# Nanobody mutations at the surface of FtcR

The target is the flagellar transcriptional regulator FtcR, from Hyphomicrobiales.

Target sequence: REGSEPEIDGEPLPLPRRERRILEYLASNRGRRVTKTQVFNAIYGIFDEEVEENVVESHISKLRKKLREKLGHDPIDSKRFLGYRLVF

Starting nanobody, numbered sequentially rather than by an antibody scheme: QVQLVETGGGLVQPGGSLKLSCAASGSSVSSYEVGWYRQAPGKQRELVATMIGKIVFFSEDSVKGRFTISRDNAKNTVYLQMNSLKPEDTAVYYCNAKDGEAPDLQYWGQGTQVTVSS

Every structure and outcome here is a computed prediction, and none has been tested experimentally.

## The loops around target Arg30 and Leu71

How do E33W and F58Q change predicted binding?

Result: They erode it. In CDR1, binder Trp33 packs against target Arg30, Gly31, Leu86 and Phe88, but gives up the salt bridge Glu33 made with Arg30. In CDR2, Gln58 keeps backbone hydrogen bonding to target Ser4 but loses Phe58's packing on Glu7. Binder Lys64 also lets go of target Glu5 and Glu7. The new packing apparently cannot offset these losses, and the starting design remains the running best.

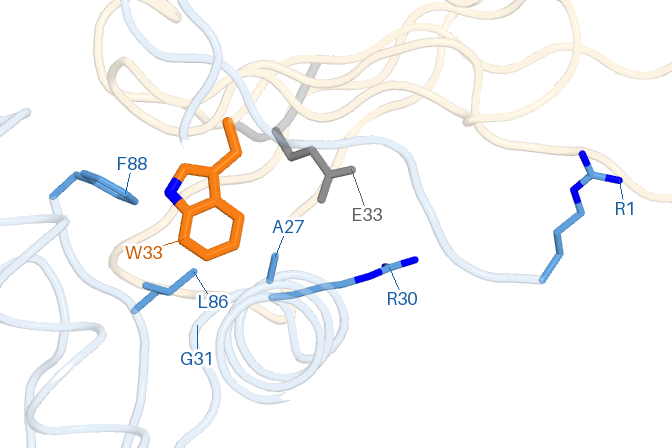
E33W near target Arg30, Gly31, Leu86 and Phe88, with the old side chain gray, the new one orange and target residues blue. Dashes in these pictures mark polar contacts in a single prediction; some don't hold up in repeat predictions, and the text doesn't count them.

Can I order K54R with F58S without worrying about losing predicted binding?

Result: Yes, binding should hold steady. In CDR2, binder Lys54 only packed on target Leu71, whereas Arg54 adds a salt bridge to Asp9 and hydrogen bonds to the backbone of Lys70 and Leu71. Meanwhile, the small Ser58 loses Phe58's packing on target Glu7. A gain and a loss may be cancelling, and the pair is not kept.

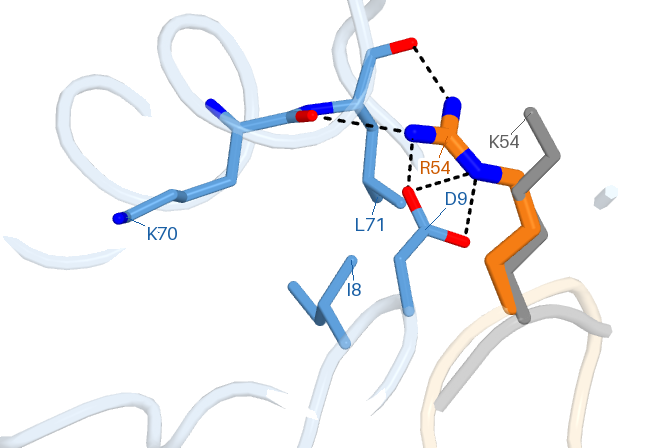
K54R beside target Asp9, Lys70 and Leu71.

Does K98R leave predicted affinity intact?

Result: Yes, affinity is about the same. Like Lys98, the new CDR3 arginine packs on target Arg30. It trades a backbone hydrogen bond with Arg30 for a bond to the backbone of target Ser28, and brings its positive charge close to Arg30's. The exchange looks even, so Lys98 stays.

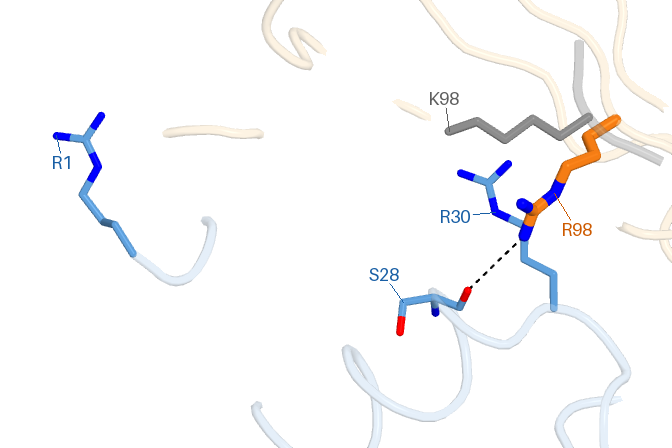
K98R near target Ser28 and Arg30.

## The CDR2 strand and CDR3

Quick question: do E33D, I55K, F58Y and E101L improve predicted binding?

Result: No, it is far worse, and no reliable complex emerges. Binder Ile55 had packed on target Ile8 and Phe88, a greasy setting that probably suits a charged lysine poorly. The shorter Asp33 might also miss the salt bridge to target Arg30. With four simultaneous mutations, the cause stays open.

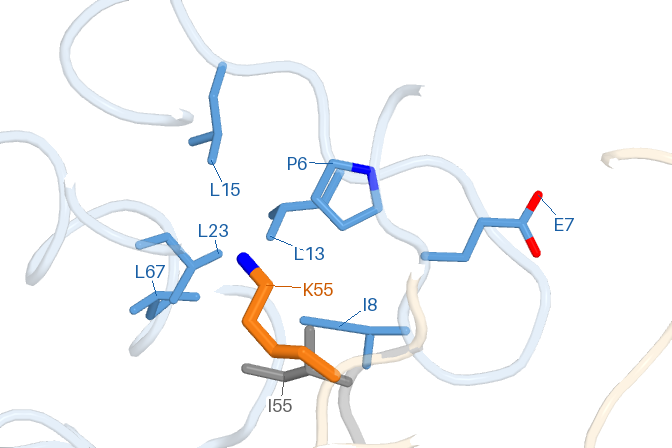
I55K laid onto the earlier pose, near target Ile8, Leu23 and Leu67.

Could I55N and E101Q give a tighter hold?

Result: No, the predicted hold is far looser, with no trustworthy pose. Binder Glu101 only grazed target Arg85, so suspicion falls on replacing the hydrophobic Ile55 with a polar amide. Neither mutation is tried alone, however.

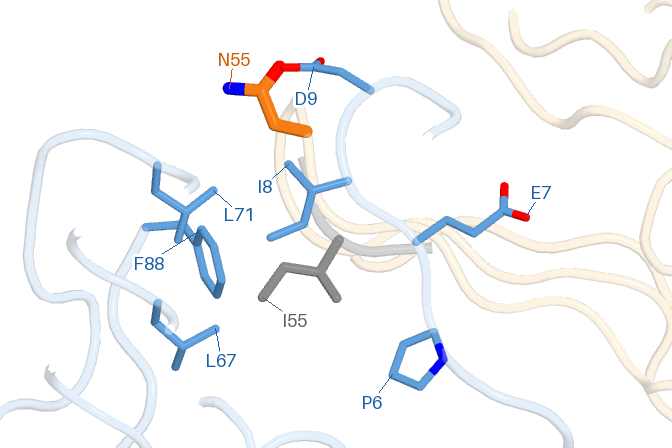
I55N laid onto the earlier pose, near target Ile8, Leu71 and Phe88.

How would you characterise the predicted effect of F57Y?

Result: Strongly unfavourable, with binding suffering and no dependable pose. Binder Phe57 nestles against target Pro6 and the helix residues Leu23, Glu24 and Ala27. Tyrosine adds only a hydroxyl, which suggests this site has no room or no hydrogen-bond partner for it.

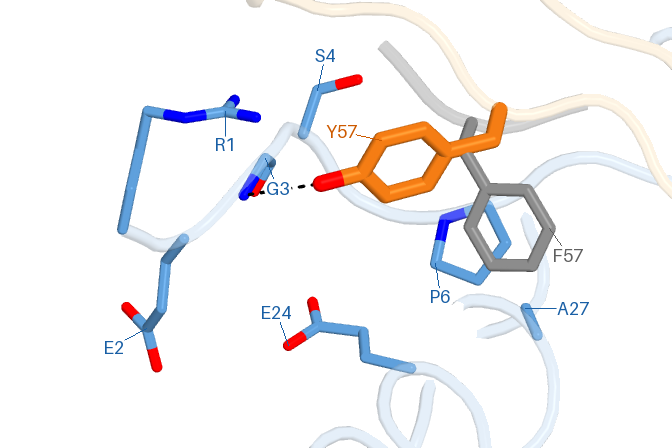
F57Y among target Pro6, Glu24 and Ala27.

What does P103G do to predicted binding?

Result: It leaves binding much as it is. Binder Pro103 in CDR3 packed on target Arg32, while glycine merely brushes Arg30. Binder Ile55 also picks up a contact with target Leu23. The proline seems dispensable here, but removing it brings no gain, so it stays.

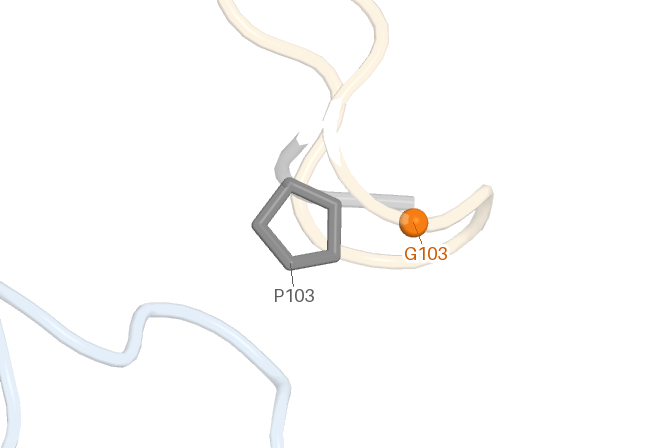
P103G, with the old binder laid onto the new pose and no target residue close enough to draw.

## CDR2 along target residues 7 to 9

Can I order K54R alone without worrying about losing predicted binding?

Result: Yes, binding should improve. Binder Arg54 keeps the packing on target Leu71 and again adds the Asp9 salt bridge and hydrogen bonds to the Lys70 and Leu71 backbone. Arginine's broad, charged tip can serve several acceptors at once, which probably explains its edge over lysine. The comparison also implies that F58S cancelled this benefit earlier. This candidate becomes the running best.

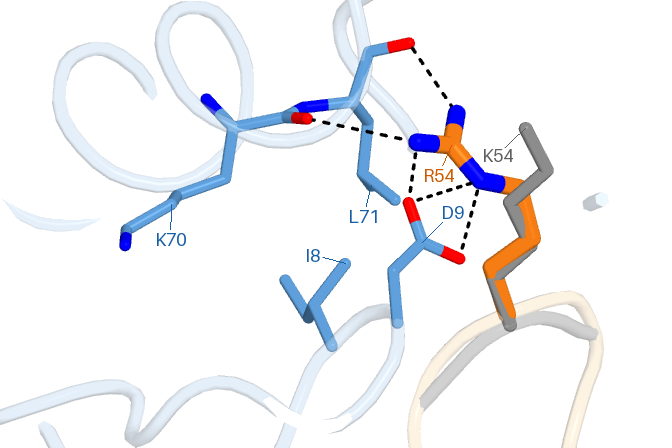
K54R with target Ile8, Asp9, Lys70 and Leu71.

Does V56L leave predicted affinity intact?

Result: No, affinity drops sharply and the pose becomes uncertain. Binder Val56 pairs backbone to backbone with target Glu7, a bond leucine could also make in principle, so the contacts don't explain the loss. Valine's branching next to the backbone may help hold the strand extended.

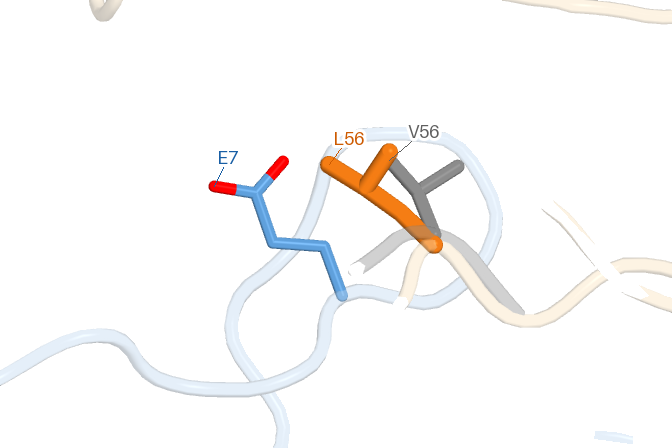
V56L next to target Glu7.

Quick question: do R54Y, F58T, K98D and D99Q improve predicted binding?

Result: No, it is far worse, with no convincing pose. Binder Tyr54 cannot reproduce arginine's salt bridge to target Asp9, and Thr58 removes the ring that lay on Glu7. Binder positions 98 and 99 were only skimming target Arg30, so the CDR2 mutations are the likelier culprits.

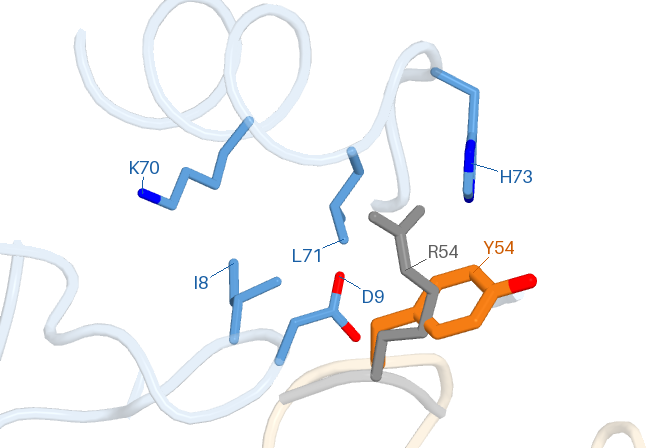
R54Y near target Asp9, Lys70 and Leu71.

Could I55F and F58L give a tighter hold?

Result: No, the predicted hold is far looser, and the binder cannot be placed reliably. In the running best, Ile55 packs on target Ile8 and Leu71, and Phe58 on Glu7. Both replacements are hydrophobic, so shape probably matters at one or both positions.

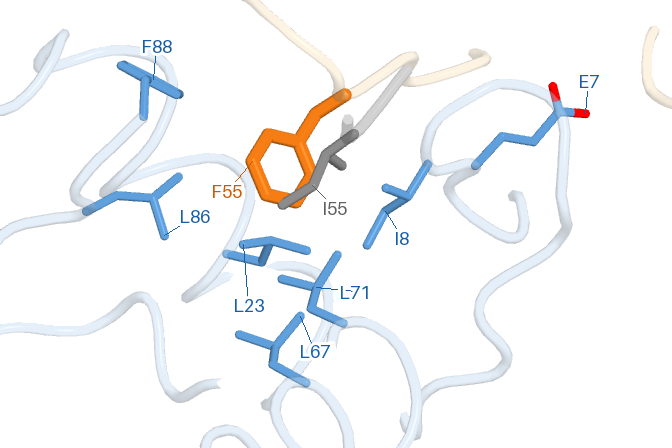
I55F among target Ile8, Leu23, Leu71 and Phe88.

## CDR1 and CDR3 facing target Arg30 and Phe88

How would you characterise the predicted effect of K98R, now that Arg54 is in place?

Result: Neutral, with binding essentially unaltered. Both lysine and arginine at this binder position make only glancing contact with target Arg30. The running best is unchanged.

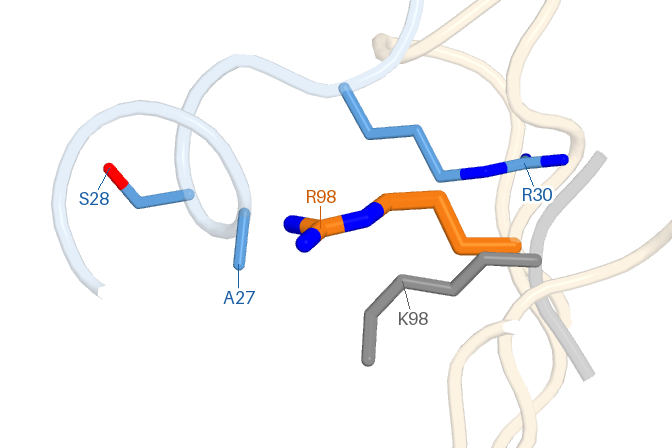
K98R near target Ala27, Ser28 and Arg30.

How do S31K, I52T, K98R and G100M change predicted binding?

Result: They boost it. Binder Met100 puts a flexible hydrophobic side chain where glycine had none, packing on target Gly31 and Phe88, and makes a backbone hydrogen bond with Arg85. Thr52 trades Ile52's contacts with target Ala27 and Arg30 for Leu86, while keeping Phe88.

Binder Lys31 hardly reaches the target, and Arg98 packs on target Arg30 despite nearby like charges. Binder Tyr37 and Gln106 gain hydrogen bonds to that same arginine. Added packing is a plausible reason for the gain, but no single mutation can claim it. All four join the running best.

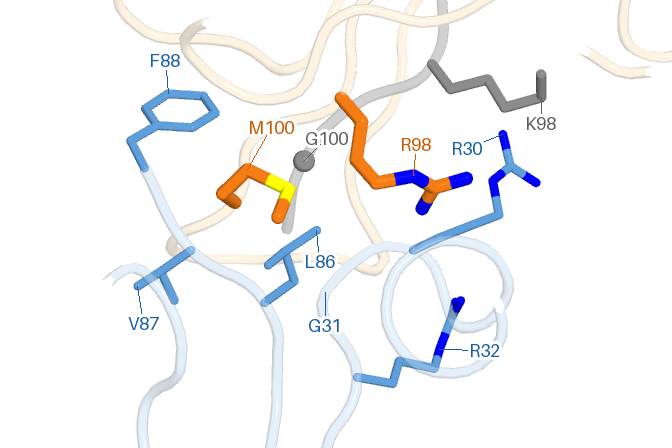
G100M and K98R near target Arg30, Gly31, Arg32 and Phe88.

Can I order Y32D, G53L, F58E and R98H without worrying about losing predicted binding?

Result: No, binding likely drops a long way, and no credible pose is found. Binder Glu58 would put a negative charge where Phe58 packed on the acidic target Glu7. Leu53 also adds bulk where glycine lay near target Phe88. Either could hurt, as could the other two mutations.

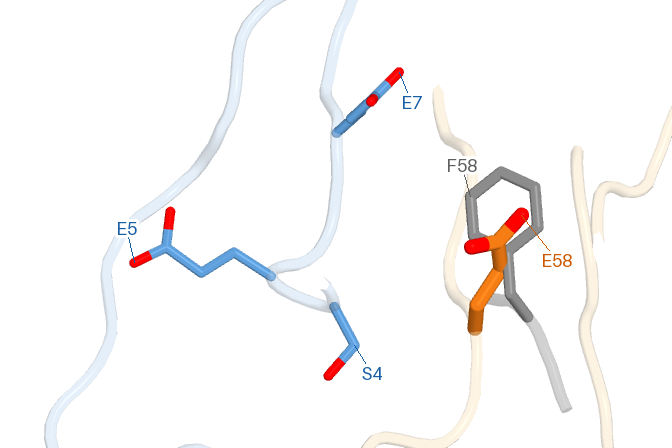
F58E beside target Ser4, Glu5 and Glu7.

Do E33S and Q106E leave predicted affinity intact?

Result: Better than intact, as affinity increases. By now binder Glu33 has lost its original salt bridge and only grazes target Phe88. The smaller Ser33 packs on target Arg30 and hydrogen-bonds to it, while binder Arg98 gains a bond to Arg30's backbone.

Binder Glu106 loses Gln106's hydrogen bond to target Arg30, as does binder Tyr37, though the new negative charge may suit this basic patch from a distance. The two effects cannot be separated, and both mutations enter the running best.

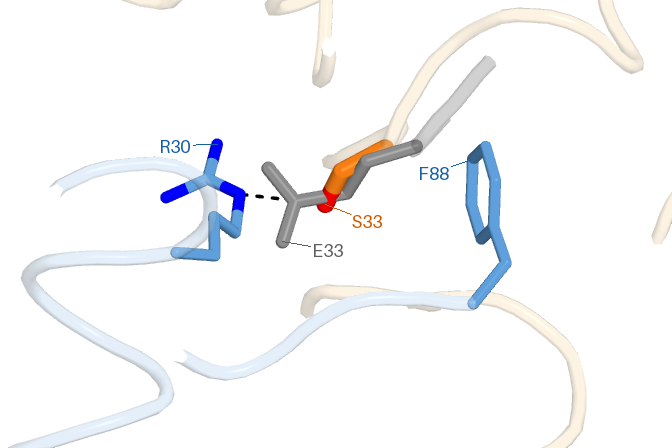
E33S near target Arg30 and Phe88.

## The ends of the CDR2 strand and neighbouring CDR1

Quick question: does S59F improve predicted binding?

Result: Yes, binding goes up. Binder Ser59 only skimmed the target's N-terminal residues, whereas Phe59 lies against Glu24, Ala27 and Ser28 on the helix. In the framework, binder Leu47 now packs on target Ser28, and Tyr37 regains its bond to Arg30. Covering the helix with an aromatic ring apparently outweighs the hydrogen bonds lost to target Ser4, Glu5 and Lys70. Phe59 is carried forward.

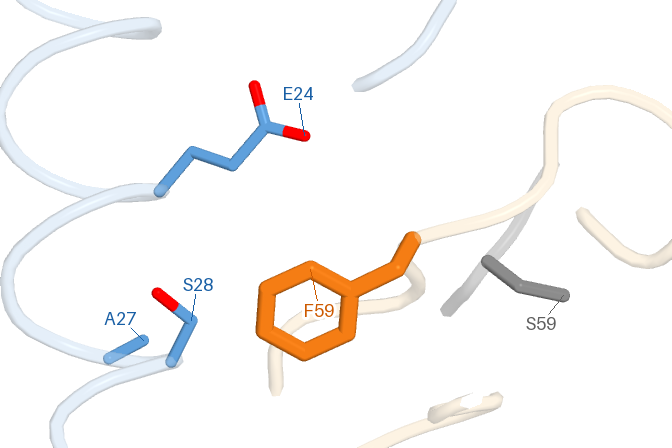
S59F against target Glu24, Ala27 and Ser28.

Could G53A give a tighter hold?

Result: No, the predicted hold is far looser. Binder Ala53 packs on target Phe88, which glycine scarcely touched, while binder Phe58 loses contact with target Glu7. These small shifts hardly explain so large a drop. The CDR2 turn may need a backbone shape that only glycine adopts easily.

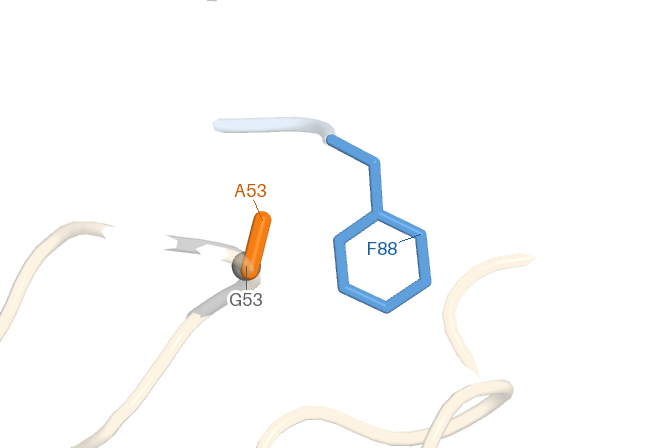
G53A beside target Phe88.

How would you characterise the predicted effect of K31G, Y32W, S33G and I55Y?

Result: Strongly unfavourable, with binding suffering and the binder docking differently. Binder Tyr55 lies on target Glu11, Leu13 and Lys70, away from Ile55's site among Ile8, Leu71 and Pro75. Gly33 loses serine's hydrogen bonds to target Arg30, and binder positions 31 and 32 make no lasting contact. Disturbing two anchors together may explain the shift.

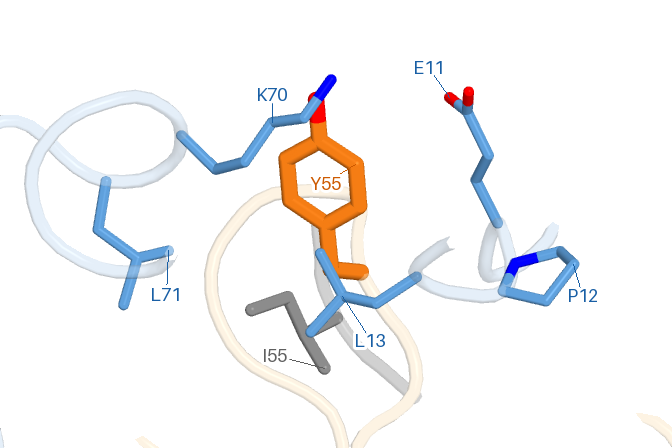
I55Y near target Glu11, Leu13 and Lys70, with the old binder laid onto the new pose.

What does G53V do to predicted binding?

Result: It erodes binding severely. Binder Val53 packs on target Phe88, but binder Leu47, Thr52 and Ile55 lose their respective contacts with target Ser28, Leu86 and Pro75. As with alanine, a side chain here seems to unsettle the loop more than its packing helps.

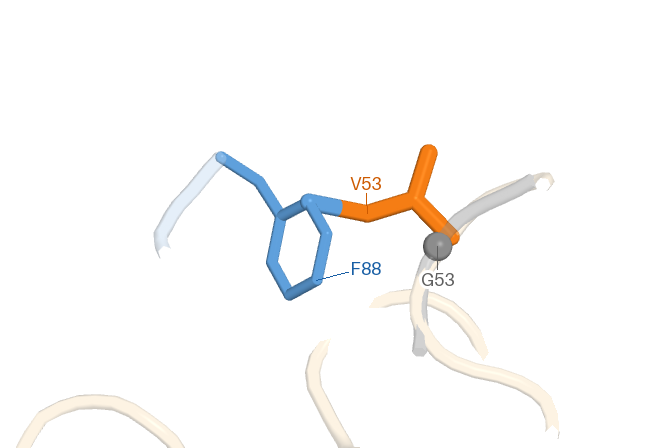
G53V beside target Phe88.

## What FtcR wants from a binder

The best design overall is the S59F candidate, predicted to bind far better than the starting nanobody and with a confidently modelled interface. It carries S31K, E33S, I52T, K54R, S59F, K98R, G100M and Q106E.

Final sequence: QVQLVETGGGLVQPGGSLKLSCAASGSSVSKYSVGWYRQAPGKQRELVATMTGRIVFFFEDSVKGRFTISRDNAKNTVYLQMNSLKPEDTAVYYCNARDMEAPDLEYWGQGTQVTVSS

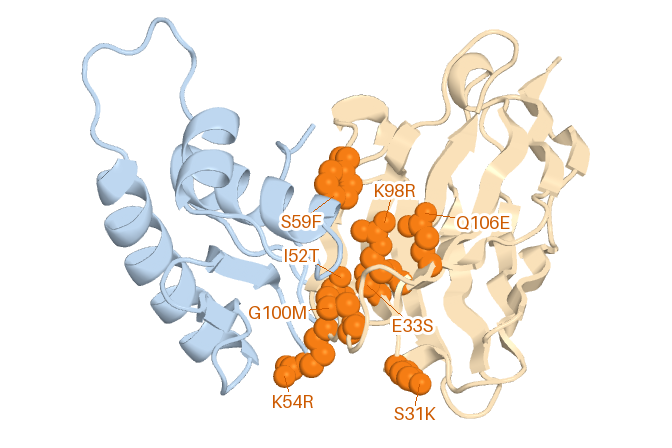
The whole final complex, with the target pale blue, the binder pale orange and side chains that differ from the start as orange spheres.

The predictions favour an interface built on CDR2. Binder Arg54 engages target Asp9 and Leu71, Val56 pairs with the backbone of Glu7, and Phe57 and Phe59 cover the helix around Glu24 and Ala27. They also favour keeping the compact, hydrophobic Ile55 against target Ile8 and Leu71, and the Phe58 ring on Glu7, although mutations at these two positions always came with others.

Around target Arg30, the models favour hydrogen-bond partners such as binder Ser33, Tyr37 and Asn96. Nearby, binder Thr52 and Met100 pack on target Phe88, though their individual contributions are unknown. Binder positions 98 and 103 appear more tolerant.

The predictions argue against a side chain at binder position 53, leucine at 56 and tyrosine at 57. Even these conservative-looking mutations carry a large modelled cost.